Q: The target is an Lrp/AsnC family transcriptional regulator, possibly one domain of it, and the binder is a nanobody. Both chains are numbered sequentially from their first residue.
Target sequence: MVDAYILIEVKPGTEIQVREKLERMKEVKSVEAVYGDYDLISKVTVRNMQRLQEFITKKLRSIKDITSTTTMICLE
Starting nanobody: QVQLQESGGGLVQAGGSLRLSCAASGQTSSSFVMGWFRQAPGKEREFVALIVLSDGFTYYADSVQGRFTISRDNAETTVYLQMNSLKPEDTAVYYCAANSFAISDREKAYPYWGQGTQVTVSS

This is the structural model for those sequences.
């Protein structure tokens, strides 16, 4: 299993809609709204690195209101 | 300290190809994320592509997906950007960048930068 934290920027005013879309995804364990340079932080769990790549390139990318992501993979 | 040196820029006709290289030296690591950004005149620097050196995971900006390929040579910590089907809007200074752990399309996530190499695509 691979755990990761994804720092997410969204178009202004879309935070709730993006959060709701993310929370529907089976890979997503949590979504938190935050202050600062990012709008949301999401914890995700996937089976392996290939599944993480698919999640980033397909599921995350499908959300048009996301403007930027930074993924940090957990070491253990 | 990590130093990055780009090479391979130049002038090419639309529809043509170029291959950029970025050599990393200093305190490098196989866990590095290396990527390419570009800056056209009068515009903000934008993300192009990245590769995770340890496992070869790649990620591309929408504007270059299917035309550009990022790859690596782990023995020398060198990264390549193969640019095919070039368009005039690809004209920019291309910068190599690196960080230790983040898969990111944000320039702020990258502490290490090269000096840039000019790519000019004529119509």
């Amino acid at each position: 299993m691979v755990d990761a934290y994804i720092l997410i920027e969204v178009k202004p005013g879309t935070e709730i809609q993006v959060r709701e879309k993310l929370e529907r995804m089976k890979e997503v364990k949590s979504v938190e709204a935050v202050y600062g340079d990012y709008d949301l932080i999401s914890k995700v769990t996937v089976r392996n690195m290939q599944r993480l790549q698919e999640f980033i390139t397909k599921k995350l990318r499908s959300i048009k209101d996301i403007t930027s992501t930074t993924t940090m993979i957990c070491l253990e | 300290q990590v130093q990055l040196q780009e090479s391979g820029g130049g002038l090419v006709q639309a529809g043509g190809s170029l291959r950029l290289s970025c050599a990393a030296s200093g305190q490098t690591s196989s866990s590095f994320v290396m990527g390419w950004f570009r800056q056209a005149p009068g515009k903000e620097r934008e993300f192009v592509a990245l590769i995770v050196l340890s496992d070869g995971f790649t990620y591309y900006a929408d504007s270059v997906q299917g035309r550009f390929t990022i790859s690596r040579d782990n023995a020398e910590t060198t990264v390549y950007l193969q640019m095919n089907s070039l368009k005039p809007e690809d004209t920019a200074v291309y910068y190599c960048a690196a960080n230790s752990f983040a898969i990111s399309d944000r320039e702020k996530a990258y502490p290490y930068w090269g000096q840039g190499t000019q790519v000019t695509v004529s119509s």
Structures and outcomes alike are computed, the outcomes from modelled interfaces, and nothing here is measured by experiment. Round one is P111A, late in the binder's CDR3, where P111 has no steady contact with the target. How would you describe its impact on binding?

A: Positive, most likely, by a plain margin, so P111A joins the incumbent. A111 doesn't touch the target steadily either, so the contacts don't explain the gain. Proline restricts the backbone, and alanine may let the loop settle more easily.

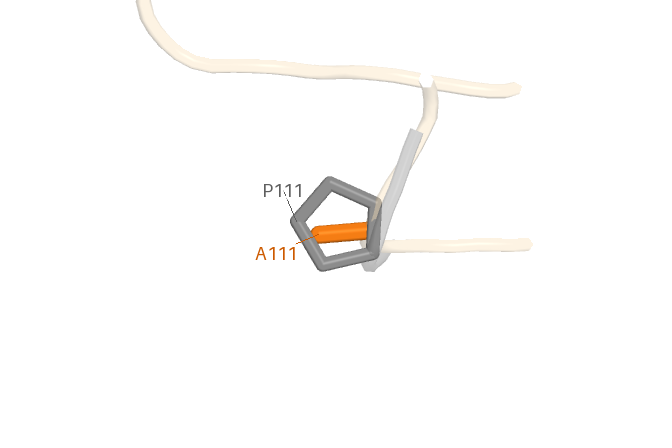
Close-up of P111A, with the old side chain in gray, the new one in orange and the target in blue; no target residue is close enough to be drawn. Dashes in these pictures mark polar contacts in a single prediction; only those that persist from model to model count as bonds in the text.

Q: Next is F57W in CDR2. F57 packs against Q53 and T57 on a target helix. Is the substitution likely to make the binder stickier toward the target?

A: No, likely much less sticky, and the incumbent stays. The model no longer settles on a reliable placement for the binder, so there are no new contacts to read. Tryptophan is also aromatic, so its extra bulk is the likelier problem.

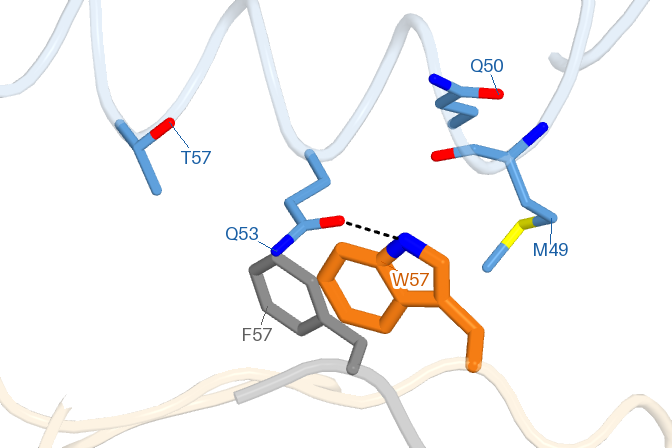
Close-up of F57W near target residues M49, Q50, Q53 and T57.

Q: Same position, with a small polar side chain: F57N, again replacing the ring that lies against Q53 and T57. Weaker or stronger?

A: Much weaker, by prediction, so F57 remains. Again no dependable pose emerges. Asparagine gives up the greasy aromatic surface, which probably matters beside this helix.

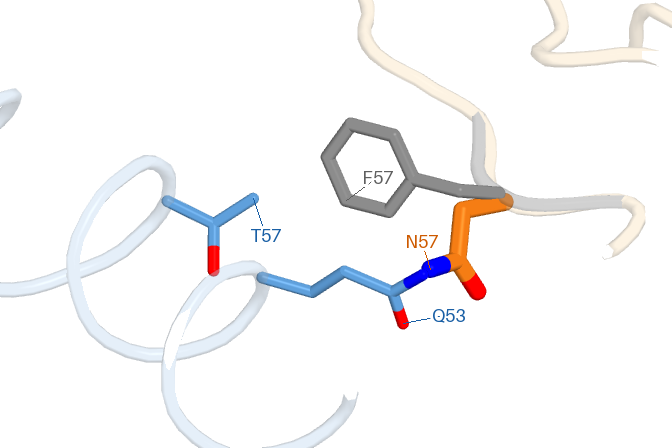
Close-up of F57N, laid onto the earlier design's pose, with target residues Q53 and T57.

Q: Now R106Q in CDR3. R106 forms a salt bridge with the target's E9, hydrogen-bonds to Y38 and packs against both. Does R106Q leave binding intact?

A: No, it is predicted to impair binding severely, and the incumbent is unchanged. The binder's placement becomes uncertain. Glutamine is neutral, so it cannot form a salt bridge with E9, which is a plausible part of the loss.

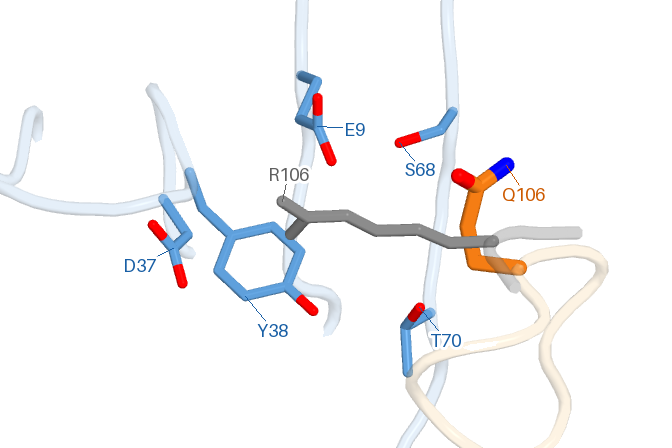
Close-up of R106Q with target residues E9, D37, Y38, S68 and T70.

Q: K108N is two positions along in CDR3. K108 makes only slight contact with the target's D37. What happens to binding in this variant?

A: It likely goes down, though not drastically, so K108 stays. N108 has no steady contact with the target. Losing a positive charge close to acidic D37 may contribute, although the original contact is slim evidence.

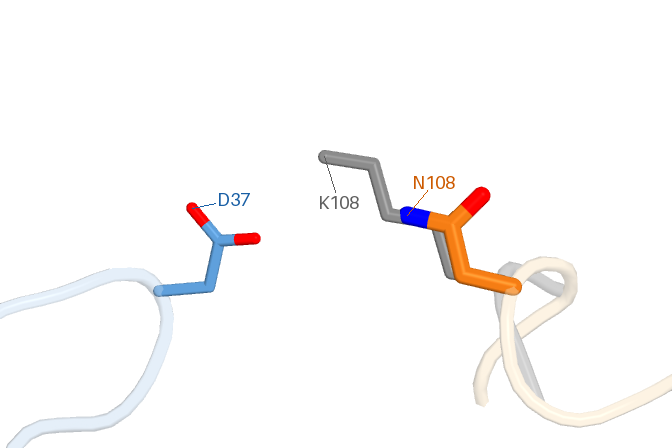
Close-up of K108N beside target residue D37.

Q: Back in CDR2, D55 hydrogen-bonds to the target's Q53. How would you describe the impact of D55Q on binding?

A: Negligible, most likely, and the substitution is not carried forward. Q55 packs against M49 instead of bonding to Q53. Elsewhere, F57 now packs against I56 and D105 hydrogen-bonds to S68. These gains may roughly offset the lost bond.

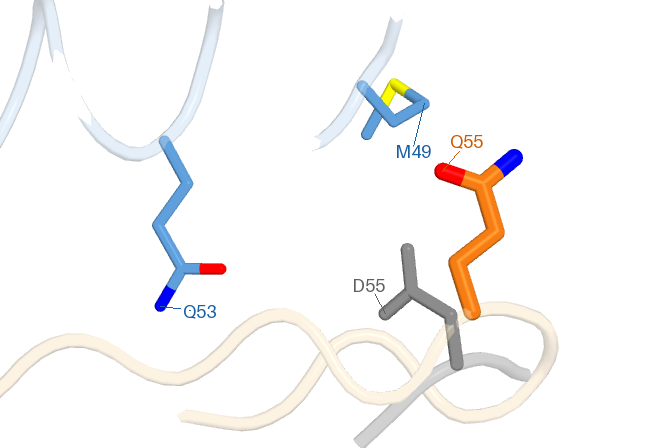
Close-up of D55Q with target residues M49 and Q53.

Q: Position 57 again, this time F57I: still hydrophobic, but no longer aromatic. In the incumbent, F57 rests on Q53 and T57. Is the binder likely to become stickier toward the target?

A: No, likely far less sticky, so the incumbent keeps F57. The model finds no trustworthy pose. Since isoleucine is hydrophobic too, greasiness alone does not seem to be enough; the flat ring probably counts as well.

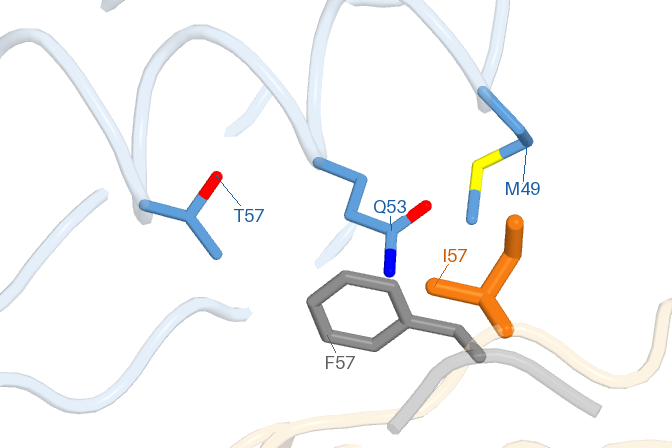
Close-up of F57I with target residues M49, Q53 and T57.

Q: K108R keeps the positive charge at a position that only grazes D37. Weaker or stronger?

A: Weaker, by prediction, and K108 is retained. Yet R108 packs against D37 and forms a salt bridge with it, while D105 gains a hydrogen bond to S68. The listed contacts don't explain the drop. They do show that keeping the charge is not sufficient here.

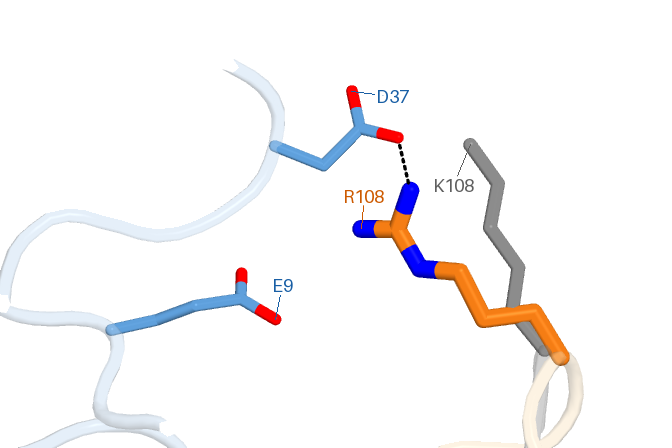
Close-up of K108R with target residues E9 and D37.

Q: A109Y puts a large aromatic side chain in CDR3 where A109 has no steady contact with the target. Does it leave binding intact?

A: No, the predicted loss is large, and the substitution is dropped. Y109 itself looks busy: it hydrogen-bonds to Y38 and packs against Y38, T70 and M72. F57 also reaches I56, Q65 bonds to R61 and D105 bonds to S68. But D55 loses its bond to Q53, F57 its packing on T57 and R106 its packing on E9. The added bulk may be shifting the binder out of a better fit.

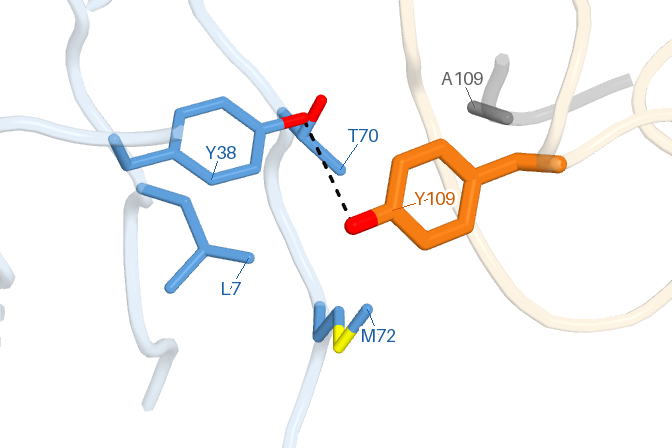
Close-up of A109Y with target residues L7, Y38, T70 and M72.

Q: D105S is also in CDR3. D105 packs against the target's S68, and its side chain hydrogen-bonds to the backbone of T69. What happens to binding?

A: It likely goes down sharply, so D105 stays. No confident placement remains. Serine is shorter and uncharged, and probably cannot stand in for the aspartate along this strand.

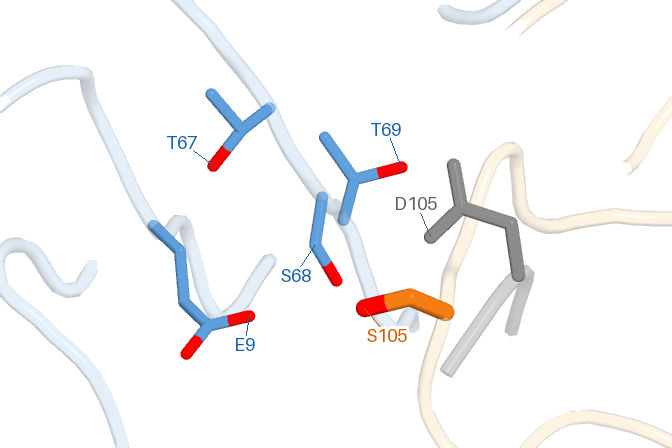
Close-up of D105S with target residues E9, T67, S68 and T69.

Q: R106S revisits the arginine that is salt-bridged to E9 and bonded to Y38, this time with a small side chain. How would you describe its impact on binding?

A: Positive, most likely, and large, so R106S joins the incumbent. S106 itself only grazes E9, S68, T69 and T70. The new contacts come from its neighbors: K108 forms a salt bridge with E9 and bonds to the backbone of D37, and S104 bonds to the backbone of T69. A smaller residue at 106 may make room for K108 to supply the charge opposite E9.

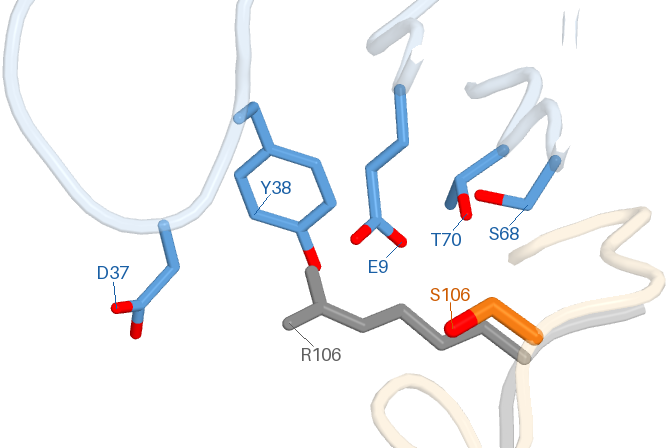
Close-up of R106S with target residues E9, D37, Y38, S68 and T70.

Q: In the new incumbent, I103 of CDR3 packs against the target's I56, and its backbone pairs with the backbone of T71. Is I103A likely to make the binder stickier?

A: No, likely far less sticky, so I103 stays. The backbone pairing with T71 survives, but the packing on I56 is gone. F57 picks up M49 and L52 while losing T57, and T58 gains a backbone bond to Q53. D55 loses its bond to Q53, and S104 its bond to the T69 backbone. Alanine is probably too small to cover I56.

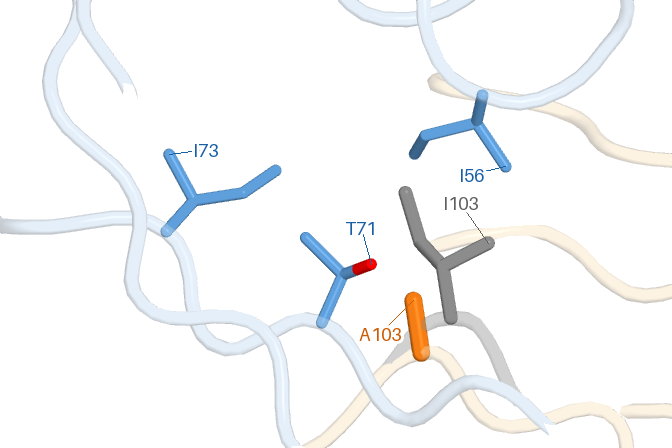
Close-up of I103A with target residues I56, T71 and I73.

Q: I103V is a milder cut, only one carbon smaller, at the same contact with I56 and T71. Weaker or stronger?

A: Much weaker, by prediction, and the incumbent is unchanged. The model loses its confident pose. The likely reason is again lost hydrophobic bulk, though with no reliable pose the contacts cannot confirm it.

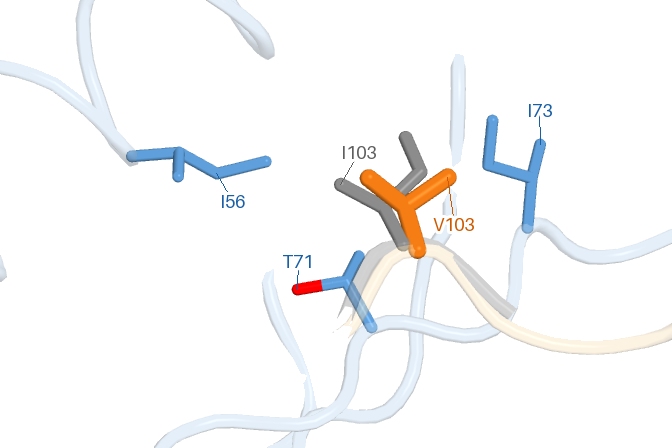
Close-up of I103V, laid onto the earlier design's pose, with target residues I56, T71 and I73.

Q: V33A lies in CDR1, where V33 has no steady contact with the target. Does it leave binding intact?

A: Yes, and it is predicted to improve it by a plain margin, so V33A joins the incumbent. A33 does not touch the target steadily either, but F101 in CDR3 now packs against T70. Any benefit is therefore probably indirect, perhaps because the smaller side chain lets nearby parts of the binder adjust.

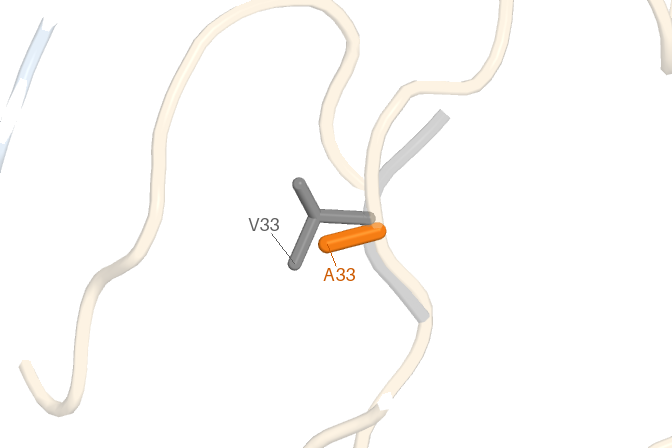
Close-up of V33A; no target residue is close enough to be drawn.

Q: I103L keeps the size and greasiness of the side chain that packs on I56, but changes its shape. What happens to binding?

A: It likely goes down, though less steeply than with alanine or valine, and I103 remains. L103 still packs on I56 and keeps the backbone pairing with T71, so the contacts don't explain the drop. Shape may matter as well as size.

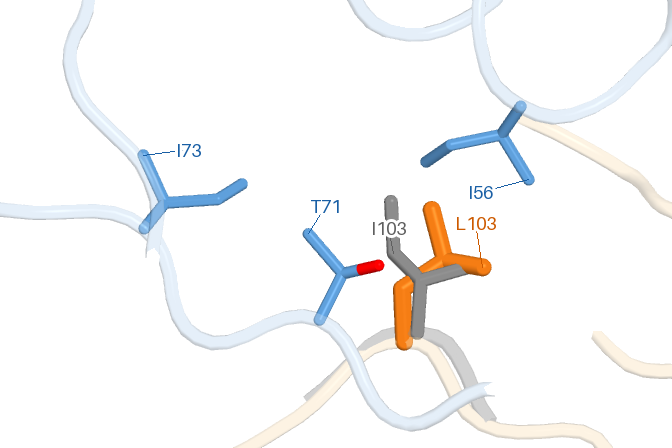
Close-up of I103L with target residues I56, T71 and I73.

Q: F57Y keeps the ring that packs on Q53 and T57 and adds a hydroxyl. How would you describe its impact on binding?

A: Negative, most likely, by a plain margin, so F57 stays. Y57 still packs on Q53 and now hydrogen-bonds to T57. That bond does not appear to repay the cost of placing a polar group where phenylalanine sits.

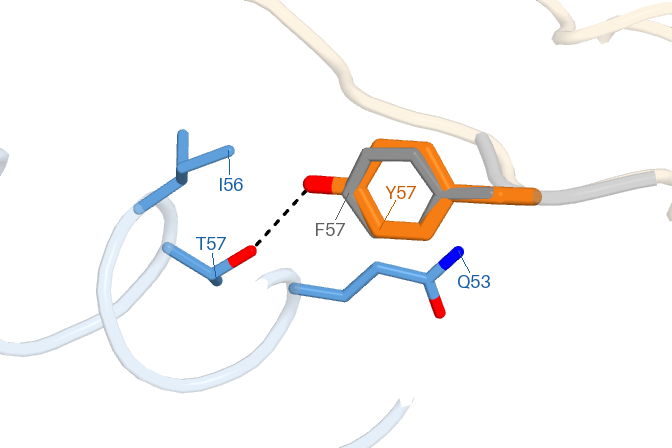
Close-up of F57Y with target residues Q53, I56 and T57.

Q: S104G removes a CDR3 side chain that hydrogen-bonds to T70 and to the backbone of T69, and also packs on T70. Is the binder likely to become stickier?

A: No, likely far less sticky, so the incumbent keeps S104. No reliable pose remains. Glycine has no side chain to make those bonds, and its flexibility may also loosen the loop.

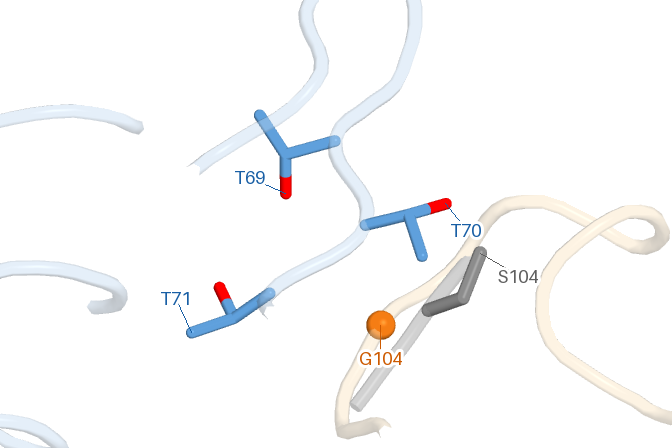
Close-up of S104G with target residues T69, T70 and T71.

Q: F32Q is in CDR1, where F32 just brushes the target's I73. Weaker or stronger?

A: Weaker, by prediction, and the substitution is not kept. Q32 brushes I73 just as lightly, but I103 loses its packing on I56. Swapping an aromatic side chain for a polar one probably disturbs the binder's own arrangement here.

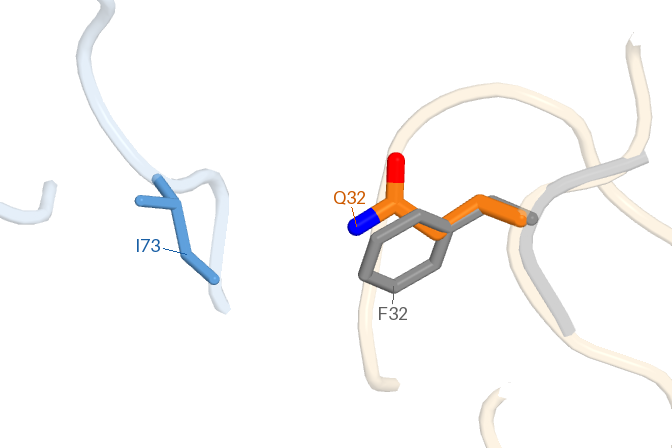
Close-up of F32Q with target residue I73.

Q: Which design stands as the overall best?

A: The incumbent carrying P111A, R106S and V33A, which is predicted to bind far better than the start.
Final nanobody: QVQLQESGGGLVQAGGSLRLSCAASGQTSSSFAMGWFRQAPGKEREFVALIVLSDGFTYYADSVQGRFTISRDNAETTVYLQMNSLKPEDTAVYYCAANSFAISDSEKAYAYWGQGTQVTVSS

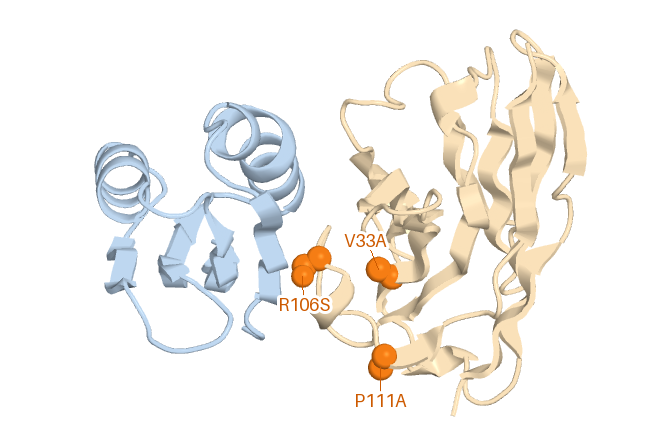
The whole final complex, with the target in pale blue, the binder in pale orange and the side chains that differ from the start as orange spheres.

Q: So what does this target want from a binder?

A: The predictions favor a hydrophobic, aromatic side chain against the helix at Q53 and T57. Phenylalanine at 57 beats tryptophan, tyrosine, isoleucine and asparagine. Beside it, isoleucine at 103 suits I56 better than alanine, valine or leucine.

Along the strand from S68 to M72, they favor small or acidic hydrogen-bonding side chains: S104 for T69 and T70, and D105 for S68 and T69. F101 packs on T70 and M72. Near E9 and D37 they favor a positive charge, best supplied by K108 with a small serine at 106. Both substitutions tried at 108 came before R106S, so they say less about lysine's present role. At the helix end, Y59 packs around R61, Y60 bonds to it through its backbone and D62 forms a salt bridge with it, but none of these three was varied.

What to avoid is bulk at 109, a neutral glutamine at 106, and trimming I103 or S104. D55 looks more tolerant, at least of glutamine. More contacts do not guarantee a better prediction, as A109Y and K108R show, and substitutions away from the interface, such as P111A and V33A, can still help for reasons the contacts leave open.